# Mutating a minibinder against sulfate adenylyltransferase subunit 2

The surface this minibinder covered on bacterial sulfate adenylyltransferase subunit 2 combined a helix rich in glutamate and alanine with a neighboring, largely nonpolar helix end and loop. All structures and binding changes described here were computed predictions, not experimental observations.

Target sequence: MNQLEALEAEAVYVMREVAAEFERPVLLFSGGKDSIVLLRLAEKAFRPARFPCPILHIDTGHNFPEVLAFRDRRVAELGEQLIVAKVQDSIDAGRAFEDGPSRNRLQTVTLLDALRSGRFDAAFGGARRDEERARAKERVLSFRDELGQWEPRNQRPEVWDLFNTVVRRGESVRAFPISNWTELDVWRYIEAEELEVPSIYYAHEREVFDRDGMLFAVSEFTPSNGSRVFVERVRYRTVGDLTVTGAVRSSAGDIPAILDETARSTLSERGATRADDRTSSAAMEDRKREGYF

Starting binder, 91 residues: GLEEEIEELLEMARERFSPKLVEILKKVLQFVRAAGMNDSFLLWVVRRFKRFIERHPDANDEDFARHLKKFIDMFFGEDAADELFEDYENQ

Predicted structure:
């Protein structure tokens, strides 16, 4: 069994175990490459049976149009239930407050409300240790309290018997079946399984401007504000909101070229491309303590 | 292999539970296989049921039957679970 086959088998095992041990699992889908791989792993785990869980997207309203189109089409092709939880609805209800151009930090309120209203006791996510330094402590299973908040002292050992541990009332589990995958592993799997990804992962011409050393797409949510706008050949290495996701200069127009480029990179995936994650690993830990993935 | 794991499960069940329960366990495994699930899934199912028997030494026939029915309900739906267990529950 080669390494990629072993990674797939382990991830499929985790997905089956979590689905069987919990009453109401949900699968988080962002439209990024990691969550696309997660959907394929769910197919391997559960087809030809139906998924034992719906698919949940937290929609900030600041997504790339290509990603939203991909989400809708891919979930429809699977024939599974899509739940869209909108950050705008949280804002309208007075449960979240915009403070600046980015809605990225508001996702936690919307996520926790969606998990509570659906009574989901387990959630699959595509987070990986390799994404950034803050994820270096990421476990396959992450226990959260009744408010969805992470506390390092409340985590249980990752041993076979974790599923026999009584989950306290209001607690839930976050499962990360590809926690130990590298970015290169993800792209190799996408190649091997012939998976489609949003077009923005490939090199394309796009109007961008430089802000603090990052290339941002011009949009109604990311106006240039007087910065020089120019057309550049770029691609996205990670997919997040327009307001926080920087493009990289690249000519990689297909998966083999992306693999080659990824193998040469020395910068962390999120640290290179996400404005809200560039400062330190502490930012992600603070978000996890507040209830984020 | 898979057939060895199935035989181990059936022997464990015969030692702990009535012949009636062993019969429904066989029907559950046949159903999963007939549903087109691959050998990886079936091996996982067999090992999971073996774990239930090992981890619940005080479980009776009804406890294990409930475990089996819950599994079918989760992955194949309530109608499949009800149909598969109809004869078992009516006797």
């Amino acid at each position: 069994m080669n390494q990629l086959e072993a990674l797939e088998a382990e991830a499929v095992y985790v997905m089956r175990e979590v689905a069987a041990e919990f009453e109401r699992p949900v699968l988080l889908f962002s439209g990024g490459k990691d969550s696309i791989v997660l959907l394929r792993l769910a197919e391997k785990a559960f087809r030809p049976a139906r998924f034992p869980c719906p698919i949940l997207h937290i929609d900030t309203g600041h997504n790339f149009p290509e990603v939203l189109a991909f989400r809708d089409r891919r979930v429809a092709e699977l024939g599974e239930q899509l739940i869209v939880a909108k950050v705008q609805d949280s804002i309208d209800a007075g449960r979240a407050f915009e403070d600046g151009p980015s809605r990225n930090r508001l996702q936690t309120v919307t996520l926790l409300d969606a998990l509570r209203s659906g009574r989901f006791d387990a959630a699959f996510g595509g987070a990986r240790r390799d994404e950034e330094r803050a994820r270096a402590k990421e476990r396959v299973l992450s226990f959260r309290d009744e408010l969805g908040q992470w506390e390092p002292r409340n985590q249980r050992p990752e041993v076979w018997d974790l599923f026999n541990t009584v989950v306290r009332r209001g607690e839930s589990v976050r499962a990360f079946p590809i926690s130990n995958w590298t970015e290169l592993d993800v792209w190799r799997y996408i190649e091997a399984e012939e998976l489609e990804v949003p077009s923005i992962y490939y090199a394309h011409e796009r109007e961008v401007f430089d802000r603090d050393g990052m290339l941002f797409a011009v949009s109604e949510f990311t106006p240039s504000n007087g910065s020089r706008v120019f057309v550049e050949r770029v691609r996205y290495r990670t997919v997040g909101d327009l307001t926080v996701t920087g493009a990289v200069r690249s000519s990689a127009g297909d998966i083999p070229a992306i693999l080659d480029e990824t193998a040469r990179s020395t910068l962390s995936e999120r640290g290179a491309t996400r404005a809200d994650d560039r400062t330190s690993s502490a930012a992600m830990e603070d978000r996890k303590r507040e209830g984020y993935f | 292999g898979l057939e060895e794991e199935i035989e181990e499960l059936l022997e464990m069940a015969r030692e702990r539970f009535s012949p009636k329960l062993v019969e429904i366990l066989k029907k559950v495994l046949q159903f999963v296989r007939a549903a087109g699930m691959n050998d990886s899934f079936l091996l996982w199912v067999v090992r999971r049921f073996k774990r239930f028997i090992e981890r619940h030494p005080d479980a009776n026939d009804e406890d294990f039957a409930r475990h089996l029915k819950k599994f079918i309900d989760m992955f194949f739906g309530e109608d499949a679970a009800d149909e598969l267990f109809e004869d078992y529950e009516n006797q």

The binder's third helix lay against target residues Y13 to E21, while its fourth helix and the loop carrying M37 reached the target stretch from F46 to P52. This design was the first lead.

## Trial 1: R55M and K70N

Binder R55, in helix 3, formed a salt bridge with target D161, and binder K70, in helix 4, formed one with target E23. With both neutralized, the design was predicted to bind far more weakly. It had no reliable placement on the target. Lost charge attraction may have contributed, but neither mutation could be singled out.

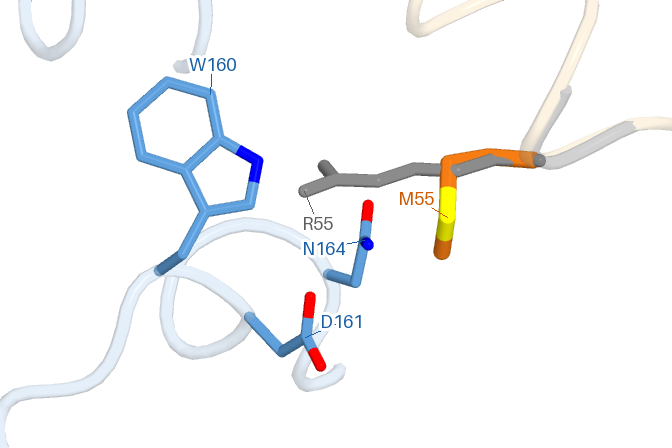
R55M overlaid on the earlier pose near target W160, D161 and N164, with the old side chain gray, the new one orange and target residues blue. The close-ups each come from a single predicted structure, whose polar contacts are dashed; only those that persist from model to model count as bonds in the text.

## Trial 2: F41Y and K70R

Binder F41, in helix 3, rested against target R16, while K70 paired with target E23. Predicted binding was about the same, and neither mutation was kept. Y41 still lay against R16, but R70 made no lasting contact, suggesting that the E23 salt bridge was dispensable.

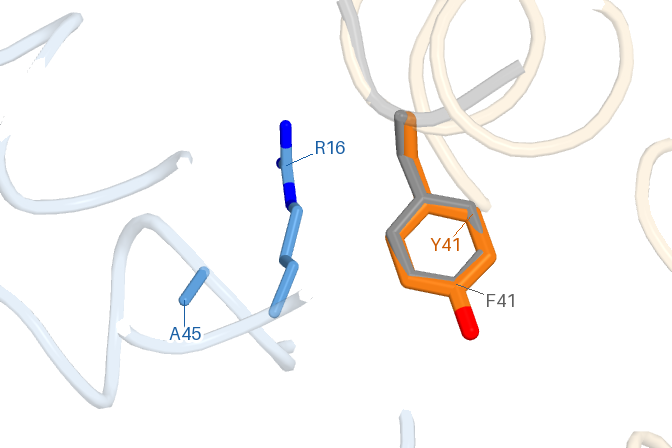
F41Y beside target R16 and A45.

## Trial 3: R51I and F76I

In the current lead, R51 of helix 3 paired with target E17, and F76 of helix 4 touched target A49. The double isoleucine variant was predicted to bind far worse. Its binding position was uncertain. Isoleucine offers neither arginine's charge nor phenylalanine's broad ring, so either loss could have mattered.

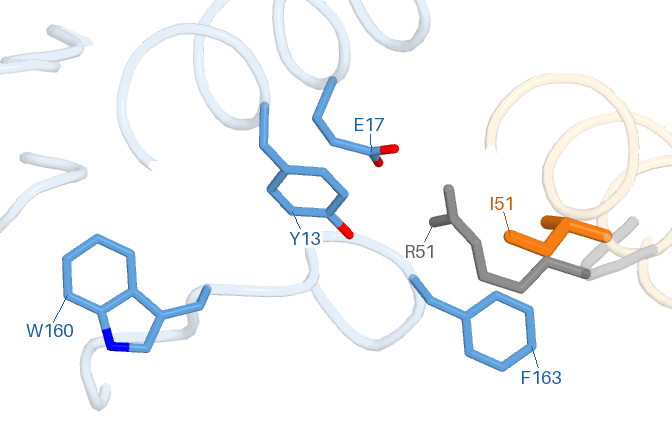
R51I near target Y13, E17, W160 and F163.

## Trial 4: H67F

Binder H67, in helix 4, had no consistent contact with the target. Phenylalanine there was predicted to make binding much weaker. F67 made no consistent contact either, so the contacts did not explain the result.

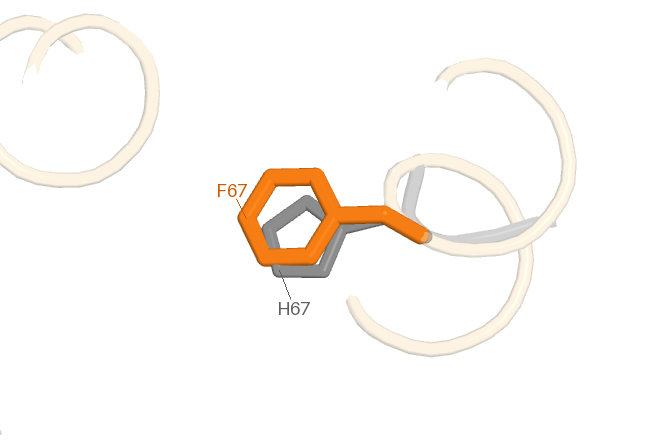
H67F, with no target residue close enough to be drawn.

## Trial 5: A35M and F76E

Binder A35, in helix 2, grazed target P48, and F76 leaned on target A49. This variant was predicted to bind far more weakly. No dependable arrangement emerged. A charge beside nonpolar A49 may have been costly, or the larger methionine may have crowded P48.

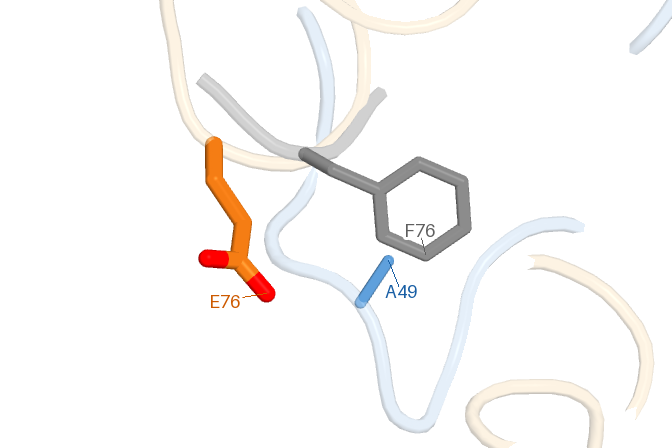
F76E overlaid on the earlier pose beside target A49.

## Trial 6: M74Q and E86A

Binder M74, in helix 4, sat against target P52, while E86, in helix 5, had no regular target partner. The variant was predicted to bind more tightly and became the current lead, carrying both mutations forward.

Q74 hydrogen-bonded to the backbone of target A19, F22 and E23. Backbone groups often lack partners where a helix gives way to a loop, and glutamine's amide can both donate and accept hydrogen bonds. That plausibly explained the gain, although a contribution from E86A could not be excluded.

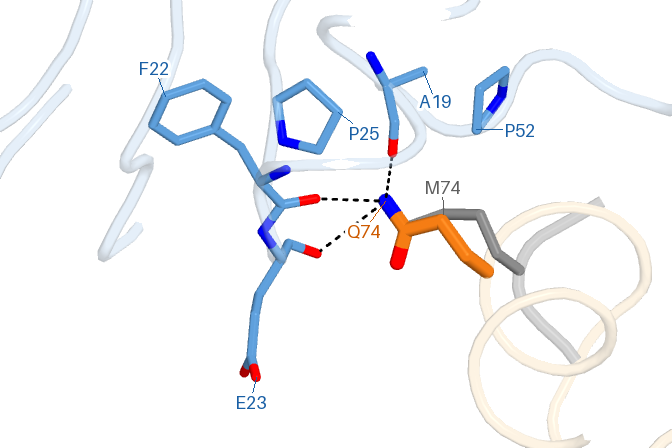
M74Q among target A19, F22, E23, P25 and P52.

## Trial 7: R48Y and F75W

Binder R48, in helix 3, formed salt bridges with target E17 and E21 and lay across A20 and E21. Binder F75, in helix 4, nestled among target A19, A20, F46 and P52. With both replaced, the design was predicted to bind far worse than the current lead. It could not be placed reliably. Tryptophan may have overfilled the nonpolar pocket, but this trial alone could not separate the mutations.

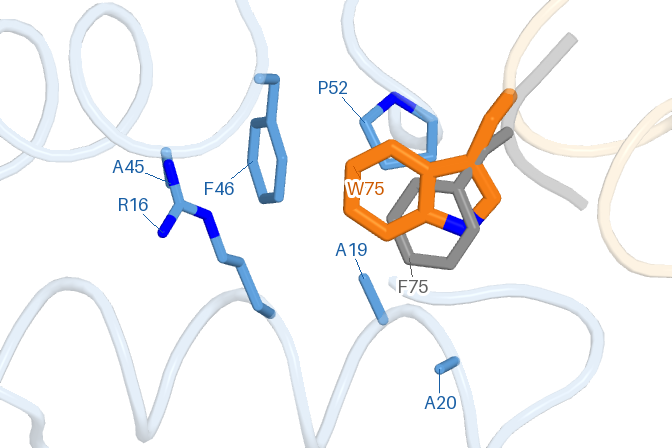
F75W among target A19, A20, F46 and P52.

## Trial 8: R55K

In the current lead, R55 only brushed target N164. The lysine variant was predicted to bind better and took over as the current lead. K55 kept the positive charge but made no persistent target contact, leaving the gain without a clear structural explanation.

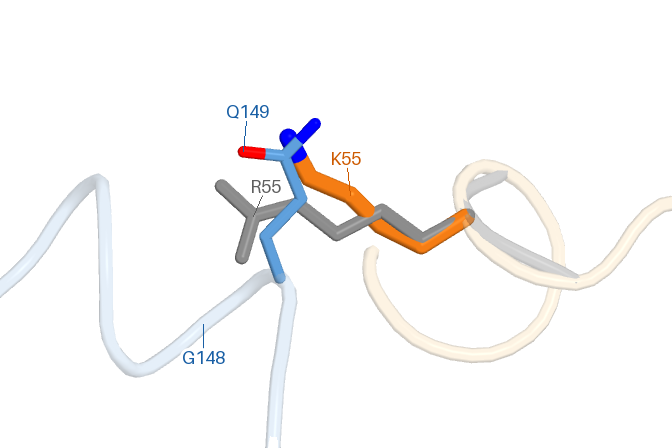
R55K near target G148 and Q149, with the old binder overlaid on the new pose.

## Trial 9: F75H

Binder F75 still occupied the pocket lined by target A19, A20, F46 and P52. With histidine there, the binder was predicted to bind much more weakly. Its position on the target was unresolved. A smaller, more polar ring probably suited these nonpolar walls poorly.

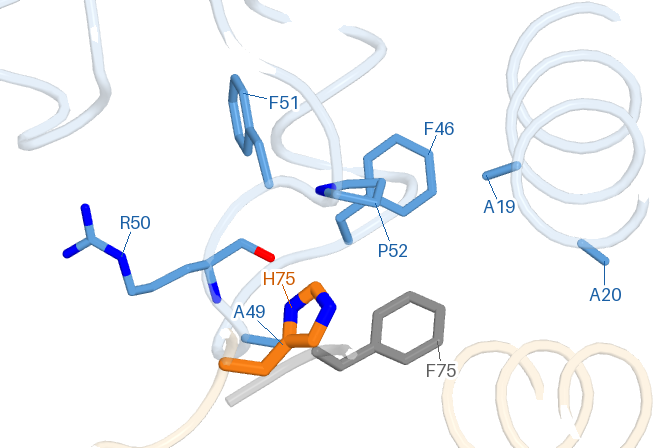
F75H surrounded by target A19, A20, F46 and P52.

## Trial 10: R48Y

Binder R48, the partner of target E17 and E21, was now replaced alone. The variant was predicted to bind about as well as the current lead and was not kept. Y48 lay against target A20 and E21 without the salt bridges, and binder Q74 lost its hydrogen bond to target E23. Packing apparently sufficed at position 48, which pointed to F75W as the likelier problem in trial 7.

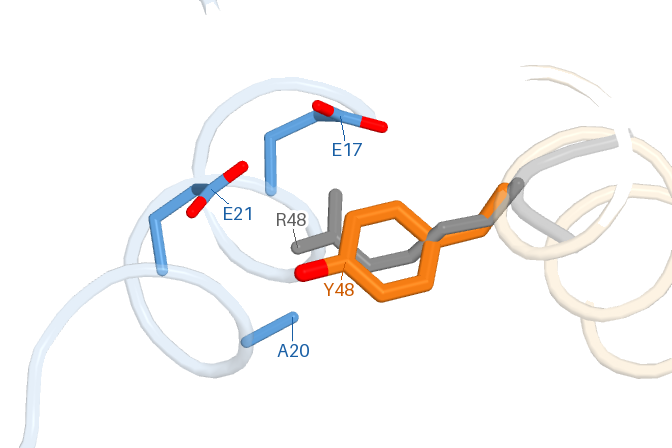
R48Y beside target E17, A20 and E21.

## Trial 11: K55R and Q74W

Binder K55 had no persistent target partner, whereas Q74 bonded to the backbone of target A19, F22 and E23. The prediction was for far weaker binding. No trustworthy binding geometry emerged. Undoing R55K probably cost something, and bulky tryptophan was unlikely to reproduce glutamine's hydrogen bonds.

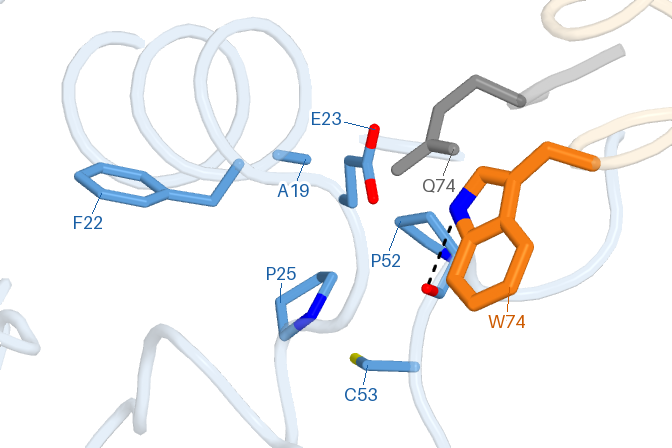
Q74W among target A19, F22, E23 and P52.

## Trial 12: N38S

Binder N38, in the loop before helix 3, lightly touched target R16. Serine left predicted binding essentially unchanged and was not adopted. S38 made the same glancing contact, suggesting that either small polar residue served at this edge.

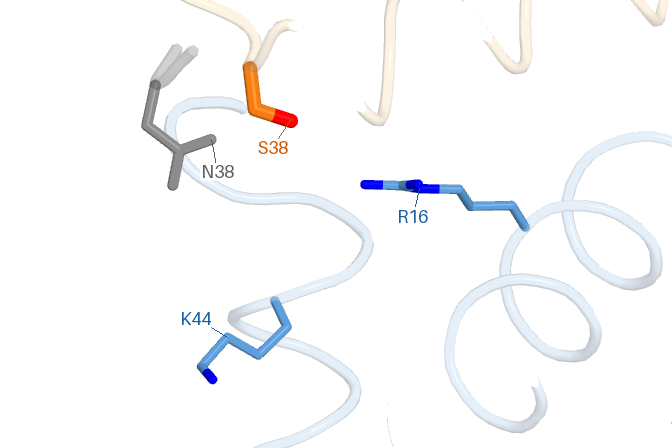
N38S near target R16 and K44.

## Trial 13: M37R and K70M

Binder loop residue M37 lay along target F46, R47, P48 and A49, while K70 now only skimmed target E23. The resulting design was predicted to bind far worse. Its placement was uncertain. Arginine may have lost nonpolar packing and been repelled by target R47, though K70M could have contributed too.

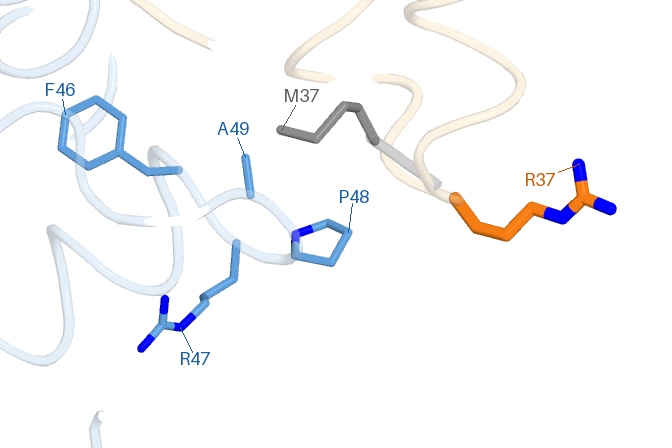
M37R overlaid on the earlier pose beside target F46, R47, P48 and A49.

## Trial 14: F41Y and K55T

Binder F41 rested on target R16, and K55 lacked a stable target contact. This variant was predicted to bind about as tightly as the current lead, which stayed in place. Y41 retained the R16 contact, T55 found no steady partner, and binder Q74 lost its bond to target E23. As in trial 2, either aromatic ring seemed adequate against R16.

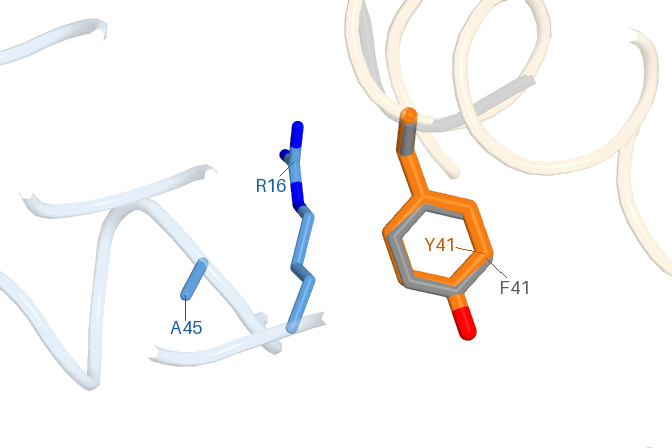
F41Y near target R16 and A45, with the old binder overlaid on the new pose.

## The final design: R55K, M74Q and E86A

The best design came from trial 8 and was predicted to bind far more tightly than the starting binder, with a confidently modelled interface.

Final sequence: GLEEEIEELLEMARERFSPKLVEILKKVLQFVRAAGMNDSFLLWVVRRFKRFIEKHPDANDEDFARHLKKFIDQFFGEDAADELFADYENQ

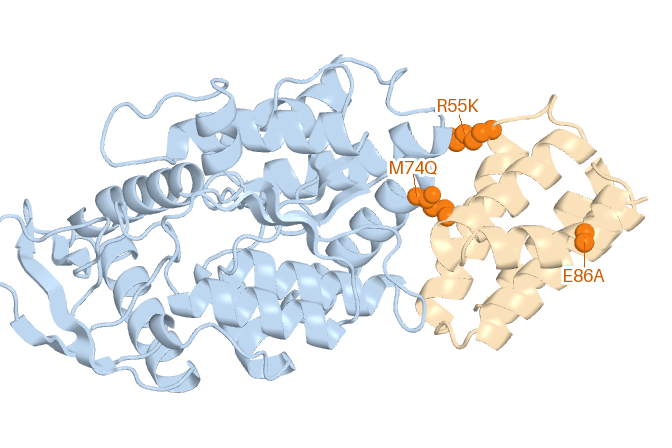
The final complex, with the target pale blue, the binder pale orange and the side chains changed by R55K, M74Q and E86A as orange spheres.

## What this target wants from a binder

The predictions favored phenylalanine at binder position 75, in the pocket of target A19, A20, F46 and P52. They also favored designs with glutamine at 74, bonding to the target backbone, and nonpolar M37 and F76 against the loop around target A49.

On binder helix 3, S40 hydrogen-bonded to target R16, while W44 covered target Y13, R16 and A20 and bonded to E17; neither was varied. Binder R51 supplied a positive partner for E17. Position 41 accepted phenylalanine or tyrosine, position 48 accepted arginine or tyrosine, and lysine outperformed arginine at 55.

The clearest binder mutations to avoid were F75H and H67F. The predictions also disfavored designs with tryptophan at 74 or 75, arginine at 37, glutamate at 76, isoleucine at 51 or 76, or an uncharged residue at 70, although each was tried only alongside another mutation.